# Fitting an antibody to the acidic strands of YbeY

How do you grip a surface that mixes charge with grease? This site on the endoribonuclease YbeY, from Verrucomicrobiota, has glutamates along its strands and loops, with valines, aromatic rings and arginines close by. A binder has to cover the nonpolar patches without stranding the charges away from water.

The target sequence is: MSIQVYNRQRAVRLRLPWLRKLAPLALERCLEHSADGRFALRQLEEVEVAIVTDRVIEDVHLRFLKTPGATDVITFEYGEIVISAETAAAYARQYKHDVNRELGLYIIHGLLHLNGYDDLTPGDAELMHRTQQDILEACLADLPTV

The starting antibody Fv is: VH: QVQLQESGPGLVAPSQSLSITCTVSGFKGKLPQMNWVRQPPGKGLEWLGMIDYRGNTIYNSALKSRLSISKDNSKSQVFLKMNSLHTDDTARYYCARRQGWGLAYWGQGTTLTVSS VL: DIVLTQSPASLSASVGETVTITCRASGNVDYFLAWYQQKQGKSPQLLVYYTDNLADGVPSRFSGSGSGTQYSLKINSLQPEDFGSYYCQHRFFPSFTFGGGTKLEIK

Predicted starting complex, target first:
């Protein structure tokens, strides 16, 4: 089981080596968390993260999911996570925290979706949000400071 | 290392049906997204369709009325069925696995000849 | 539906030359473009993905570039093993579309 992180945008400056250290730690933690006791994430050979622009993720969102507009994270059940660097930067500015930390949250969010979490109801969304924050904090404890 | 091997009938008459099997070795659990691609003699590659982790299928729109893709995770097998064969369906048929943004693992392919 | 048009359809070159193969998309494909090499009688092999990332084991004399609707594969200092057919490919989750191919022959 492996996770790969690809940067495919130039709109936002990233710390890609840091994200590449975060992603395996996040994968390890997410493998231990399931919404229904099933660990579907373990059935994947690999997970791939693509960091893209709002324009690219909007195109994926529209063409594949038939929904217009940009979004922060799209997950494909076969083990692909698409995240927007521009959305992460806008949220990081709004909440006065680091863009790389926000992208780390998006990676964890995608991994939890691949392991059975959803955010379709307010209760499910709150559980998922709290779980991803807890996992991020655990990962940050194991990483060098930025 | 993941290995893919296609097997099929080799020769089929027009108007009949095709069934080709892709056997996946070196992989454990539910199969990831699997793709079918064909190549007519002396011509280019044509994507036929895919089956995802959940068993959902998407087909090439030009062929979708004649195509069916299915799988058996317990046997690590993916199946391509095509109905109402024409001589134009003569091709080498490949299964392929996606890694990243490309088809990184290909079988050797199996040749189908549609001829009376 | 995206259509990929490769040019040239065939190309003759000598060992040691540098060649460029182009792929034009009918609409913006935003980095979702790959290149494959197929030697006669063999399965296609992935060379480049995400426009400019080399697949594992691919020599550095291969490079991809492009944006929007215009993409290129460049092969510096051709070697005898580089002759064969080359295909571009667009990925739109989860589907794939291939270009018509470019045959690279020894001069």
């Amino acid at each position: 089981m492996s996770i790969q992180v690809y940067n495919r945008q130039r709109a936002v400056r990233l710390r890609l080596p840091w994200l590449r250290k975060l992603a395996p730690l996040a994968l390890e933690r997410c493998l231990e968390h399931s919404a229904d006791g099933r660990f579907a994430l373990r059935q994947l050979e690999e997970v791939e993260v693509a960091i893209v622009t709002d324009r690219v993720i909007e195109d994926v969102h529209l063409r594949f999911l038939k929904t217009p507009g940009a979004t922060d994270v799209i997950t494909f059940e076969y083990g692909e996570i698409v995240i927007s660097a521009e959305t992460a930067a806008a949220y990081a500015r709004q909440y006065k925290h680091d863009v790389n930390r926000e992208l780390g949250l998006y990676i964890i969010h995608g991994l939890l979706h691949l392991n059975g979490y959803d955010d379709l109801t307010p209760g499910d969304a709150e559980l998922m949000h709290r779980t991803q924050q807890d996992i991020l904090e655990a990962c940050l404890a194991d990483l060098p400071t930025v | 290392q993941v290995q893919l091997q296609e097997s099929g009938p080799g020769l089929v008459a027009p108007s009949q049906s095709l069934s080709i099997t892709c056997t996946v070795s070196g992989f454990k659990g539910k199969l990831p997204q699997m793709n079918w691609v064909r190549q007519p003699p002396g011509k280019g590659l044509e994507w036929l369709g895919m089956i995802d982790y959940r068993g959902n299928t998407i087909y090439n729109s030009a062929l979708k009325s004649r195509l069916s893709i299915s799988k058996d995770n317990s046997k690590s097998q993916v199946f391509l069925k095509m109905n109402s064969l024409h001589t134009d369906d003569t091709a080498r048929y490949y299964c392929a696995r996606r890694q990243g943004w490309g088809l990184a693992y290909w079988g050797q392919g199996t040749t189908l000849t549609v001829s009376s | 539906d995206i259509v990929l048009t490769q040019s040239p359809a065939s190309l003759s070159a000598s060992v040691g030359e540098t060649v460029t193969i182009t792929c034009r998309a009918s609409g913006n494909v935003d980095y979702f473009l790959a290149w494959y090499q197929q030697k006669q009688g063999k399965s296609p092999q992935l060379l480049v993905y995400y426009t400019d990332n080399l697949a594992d084991g691919v020599p550095s004399r291969f490079s991809g570039s492009g944006s929007g609707t215009q993409y290129s594969l460049k092969i510096n200092s051709l070697q005898p093993e580089d002759f064969g057919s080359y295909y571009c490919q667009h990925r739109f989750f989860p589907s794939f579309t291939f270009g018509g191919g470019t045959k690279l022959e020894i001069k």

Every structure and binding effect here comes from computation, and none has been measured. Antibody residues are marked HC (heavy chain) or LC (light chain), and unmarked residues belong to YbeY. Numbering runs sequentially along each chain. Each mutant is built on the current lead and compared with it.

## The light chain around R8 and V56

Problem: LC Y50 rests against R8, while framework residue LC Y49 has no lasting target contact. Is predicted binding enhanced by LC Y49→N with LC Y50→F?

Solution: No, it is diminished, and the starting design stays the lead. The mutant cannot be placed reliably on YbeY, so its contacts cannot explain why. Either the lost ring at LC 49 or the lost hydroxyl at LC 50 could matter.

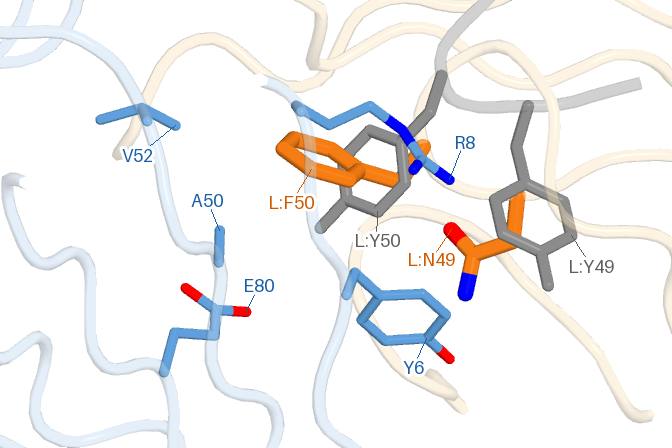
LC Y49→N and LC Y50→F near Y6, R8 and A50, with old side chains gray, new ones orange and target residues blue. Throughout, dashed lines are the polar contacts of just the one model drawn; the text counts only contacts that most of the models share.

Problem: LC D30 forms a salt bridge with R55 and touches V56, as does LC F32. True or false: LC D30→Y with LC F32→W would cost some predicted binding.

Solution: False; the mutant gains predicted binding and becomes the lead. The antibody shifts position. LC Y30 lies against V56 and hydrogen-bonds to D59, while LC W32 reaches V56, V60 and V82. Covering more of these valines plausibly outweighs the lost salt bridge, though the substitutions cannot be credited separately.

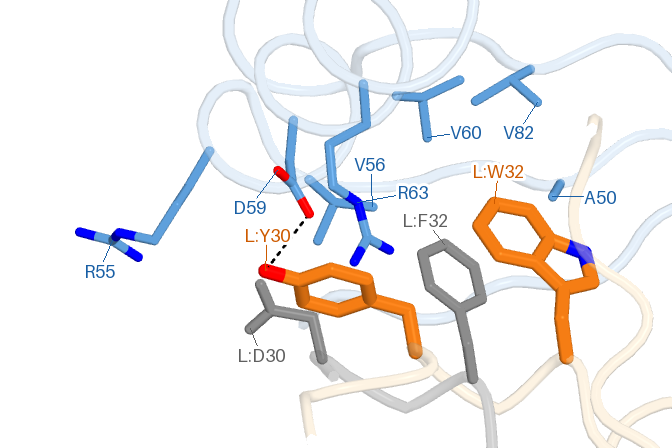
LC D30→Y and LC F32→W beside R55, V56, D59, V60 and V82.

## The strands and their flanking loops

Problem: HC W101, in CDR-H3, lies across E48, A50 and E80. Tell me if HC W101→P compromises modelled binding.

Solution: Yes, severely, and the lead stands. No dependable binding geometry emerges. Proline probably cannot replace the broad indole face over the small A50, and it may also distort the loop.

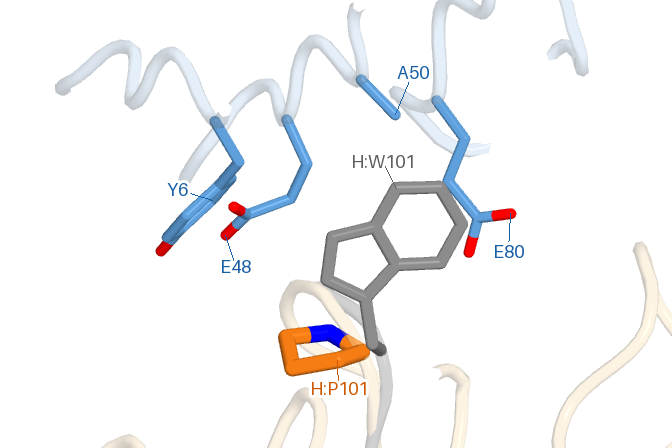
HC W101→P, overlaid on the earlier design's pose, with Y6, E48, A50 and E80.

Problem: LC Y31 leans on R8, and LC F93 sits among F64, F76 and Y78. Do LC Y31→E and LC F93→M enhance predicted binding?

Solution: No, it falls, so neither is kept. LC E31 does form a salt bridge with R8, but LC M93 touches only F76 and E80, and LC Y49 and LC N53 lose hold of Y6. An exposed charge pair may be poor compensation for lost aromatic packing.

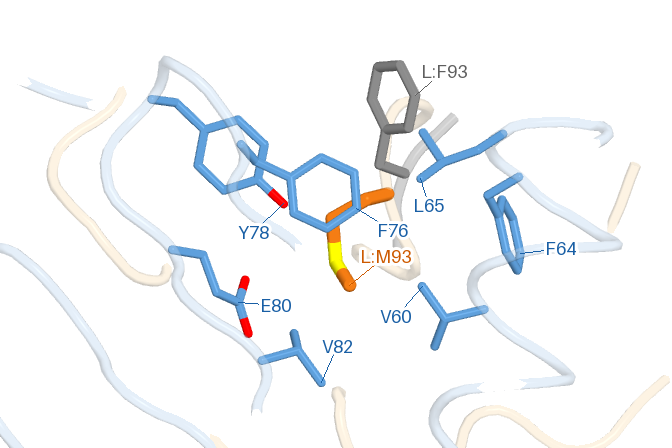
LC F93→M among F64, F76, Y78 and E80.

Problem: HC P32 has no stable target contact, and HC G100 only grazes E48 and E80. True or false: HC P32→Y with HC G100→R is expected to cost binding.

Solution: False; predicted binding improves, and both enter the lead. HC Y32 settles against L44 and E45. HC R100 forms a salt bridge with E46, and its backbone hydrogen-bonds to E48. The pair seems to put underused positions to work, with a ring for the leucine and a positive charge for the acidic strand.

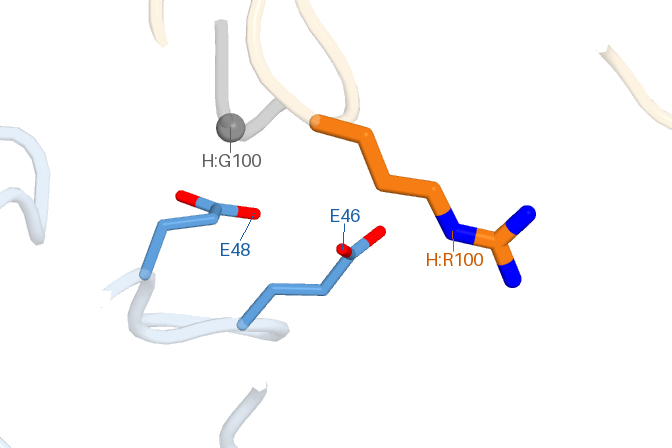
HC G100→R next to E46 and E48.

## Around D59, Y78 and E80

Problem: LC Y30 touches V56 and hydrogen-bonds to D59, while LC R91 pairs with E80. Tell me if LC Y30→M with LC R91→K compromises predicted binding.

Solution: Yes, badly, and both are discarded. The model finds no convincing placement, so the cause is unclear. Methionine lacks tyrosine's hydroxyl and lysine has a different shape from arginine, but this mutant cannot tell us which change matters.

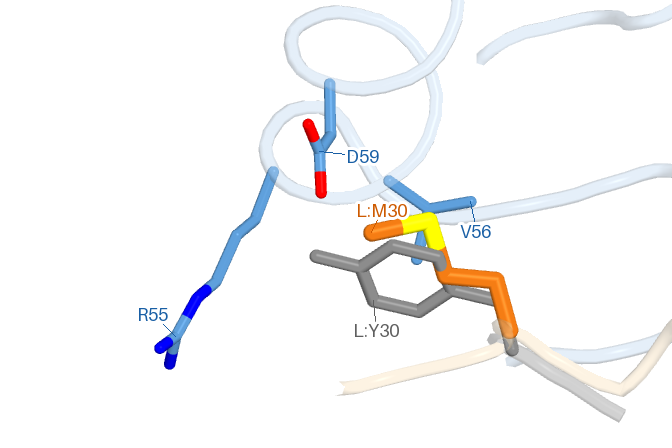
LC Y30→M beside R55, V56 and D59.

Problem: HC Q33 rests on Y78, and HC I58 in CDR-H2 makes no consistent target contact. Is computed binding enhanced by HC Q33→P with HC I58→A?

Solution: Yes, it is enhanced, and this mutant takes the lead. HC P33 still meets Y78, and HC A58 stays clear of the target. The contacts do not explain the gain, although proline might stiffen CDR-H1 usefully.

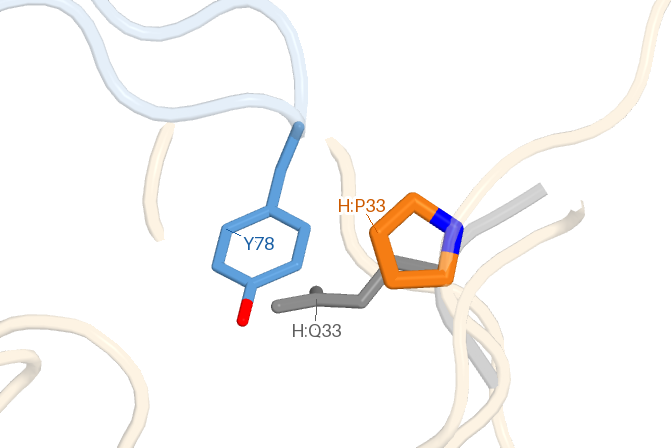
HC Q33→P against Y78.

Problem: Over in CDR-L1, LC Y31 lies against R8. True or false: LC Y31→F would give up some predicted binding.

Solution: False; it is retained at about the same level, and the lead is unchanged. LC F31 still meets R8, which suggests that the hydroxyl adds little.

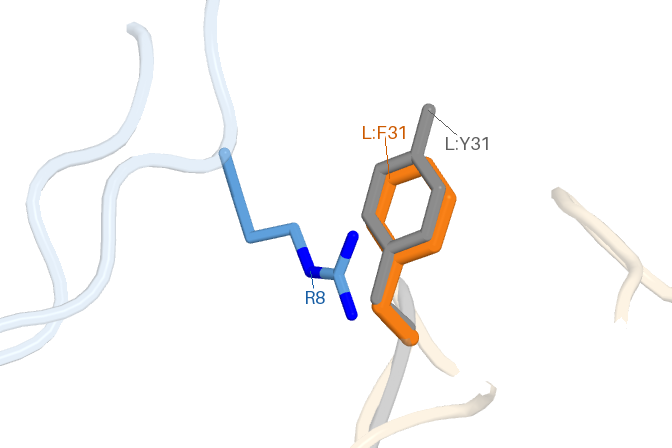
LC Y31→F beside R8.

Problem: LC Y30 now sits against V56 and D59. Tell me if LC Y30→N compromises modelled binding.

Solution: No, it is essentially intact, though the lead keeps its tyrosine. LC N30 touches V56 but loses D59. That contact appears dispensable, and this position evidently does not need a ring.

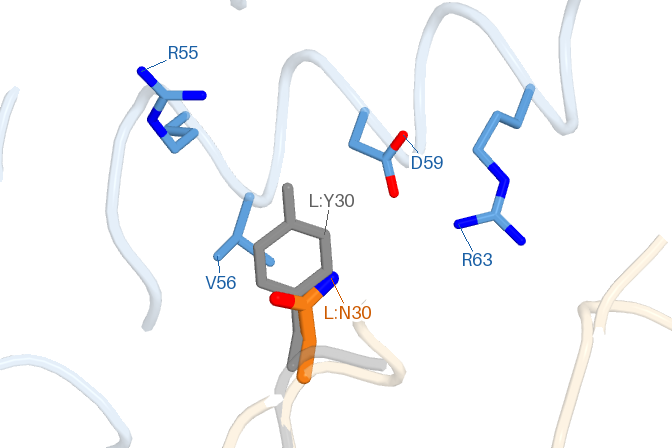
LC Y30→N near R55, V56, D59 and R63.

Problem: LC R91, in CDR-L3, forms a salt bridge with E80. Does LC R91→H enhance predicted binding?

Solution: Yes, and it joins the lead. LC H91 has no persistent target contact of its own. Elsewhere, HC K28 picks up E45 and HC L31 picks up A40 and Q43, while HC M50 and HC D52 leave Y78 and HC R98 loses its bridge to E48. The benefit may be indirect, with the shorter side chain letting the antibody settle differently.

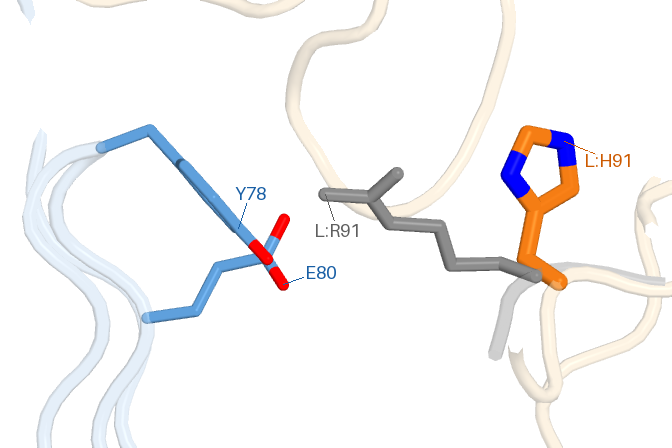
LC R91→H near Y78 and E80.

## The rim at Q43 and R8

Problem: HC L31 touches A40, Q43 and L44, while LC F96 has no regular target contact. True or false: HC L31→A with LC F96→Y would cost predicted binding.

Solution: False; it holds roughly level, and the lead stays. HC A31 gives up A40, but the CDR-H1 backbone gains hydrogen bonds to Q43 and E45. LC Y96 only brushes Y78. Closer backbone pairing may offset the smaller side chain.

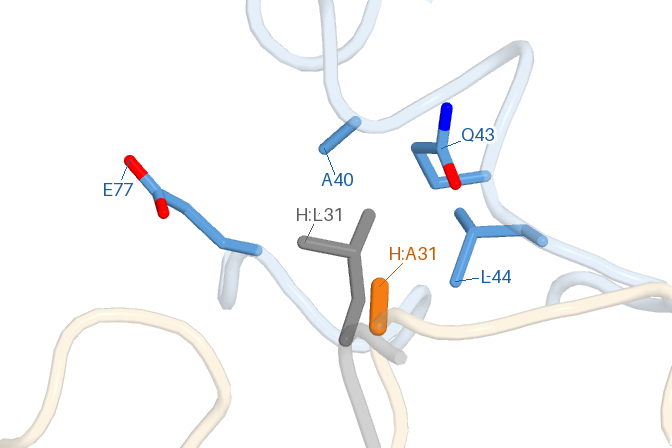
HC L31→A beside A40, Q43 and L44.

Problem: LC Y31 still leans on R8, and LC F96 remains out of steady contact. Tell me if LC Y31→F with LC F96→Y compromises computed binding.

Solution: No, it is about the same, and neither is carried forward. LC F31 keeps R8, and LC Y96 finds no lasting partner. A hydroxyl seems to matter little at either position.

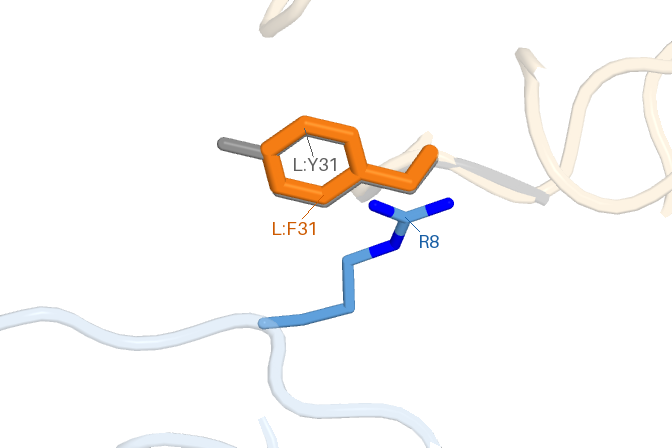
LC Y31→F against R8.

## The strand face at A50

Problem: HC W101 now covers Y6, E48, A50 and E80 and hydrogen-bonds to E80, while LC D52 pairs with R8. Is predicted binding enhanced by HC W101→M with LC D52→W?

Solution: No, it is greatly diminished, and the lead stands. HC M101 reaches only E48. LC W52 lies against R8 without a salt bridge, and LC Y50 loses its backbone hydrogen bond there. Uncovering the strand face is a likely cause, though the lost charge pair may contribute.

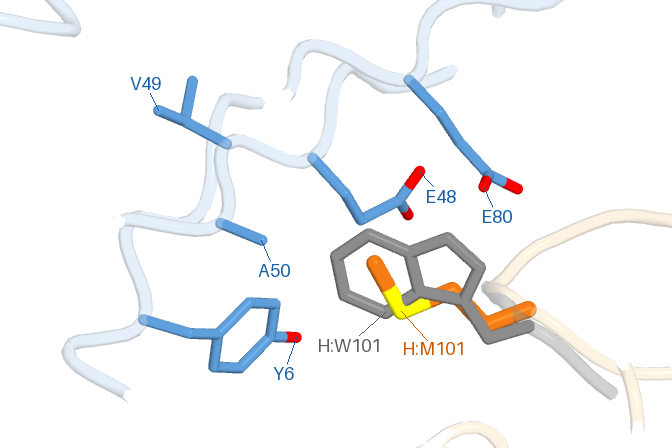
HC W101→M over Y6, E48, A50 and E80.

Problem: HC W101 holds those same contacts, and LC W32 covers V56 and V60. True or false: HC W101→H with LC W32→K would cost predicted binding.

Solution: True, the predicted loss is large, and the lead is kept. The mutant has no trustworthy docked structure. Histidine offers less surface than tryptophan, and lysine brings a charge to the valines, so both could be mismatched.

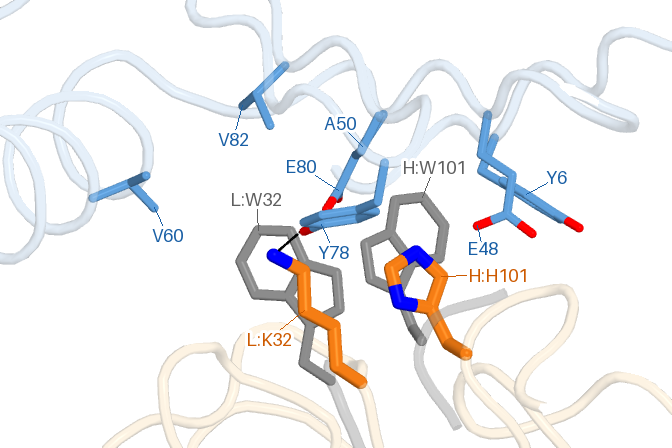
HC W101→H and LC W32→K with Y6, E48, A50, V60, E80 and V82.

## The whole interface

The best design is the lead that took up LC R91→H. It also carries LC D30→Y, LC F32→W, HC P32→Y, HC Q33→P, HC I58→A and HC G100→R. It is predicted to bind far better than the starting antibody, and its interface is modelled with confidence.

Its sequence is: VH: QVQLQESGPGLVAPSQSLSITCTVSGFKGKLYPMNWVRQPPGKGLEWLGMIDYRGNTAYNSALKSRLSISKDNSKSQVFLKMNSLHTDDTARYYCARRQRWGLAYWGQGTTLTVSS VL: DIVLTQSPASLSASVGETVTITCRASGNVYYWLAWYQQKQGKSPQLLVYYTDNLADGVPSRFSGSGSGTQYSLKINSLQPEDFGSYYCQHHFFPSFTFGGGTKLEIK

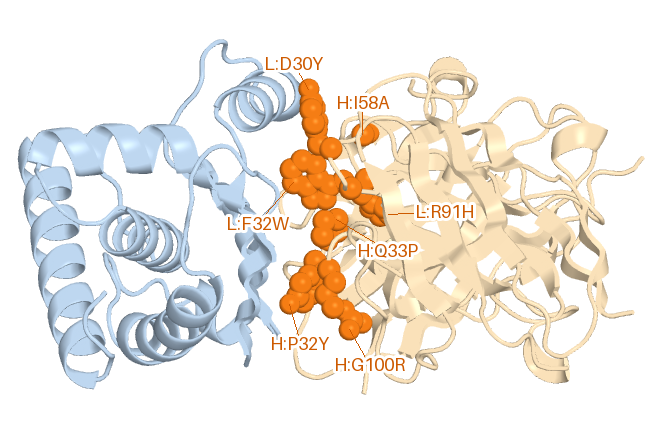
The final complex, with YbeY pale blue, the antibody pale orange and side chains that differ from the start as orange spheres.

## What YbeY wants from a binder

The predictions favor large aromatic side chains on the nonpolar patches: tryptophan at HC 101 over A50, tryptophan at LC 32 on V56 and V60, tyrosine at HC 32 on L44, and phenylalanine at LC 93 against F64. HC W101 has the strongest support, since every mutant replacing it fares far worse. The others were changed only in pairs.

Around these rings, the favored design meets the glutamates with arginines: HC R97 at E45, HC R100 at E46, HC R98 at E80 and HC R54 at E77. An available salt bridge is not always worth having, however, since histidine is preferred to the bridging arginine at LC 91.

The rim is more forgiving in these models. LC 30 accepts tyrosine or asparagine, LC 31 and LC 96 accept tyrosine or phenylalanine, and HC 31 can shrink to alanine, at least alongside LC Y96. The predictions argue against shrinking HC W101 and, more tentatively, against putting charge on the valine patch or disturbing LC Y49, Y50 and D52 around Y6 and R8.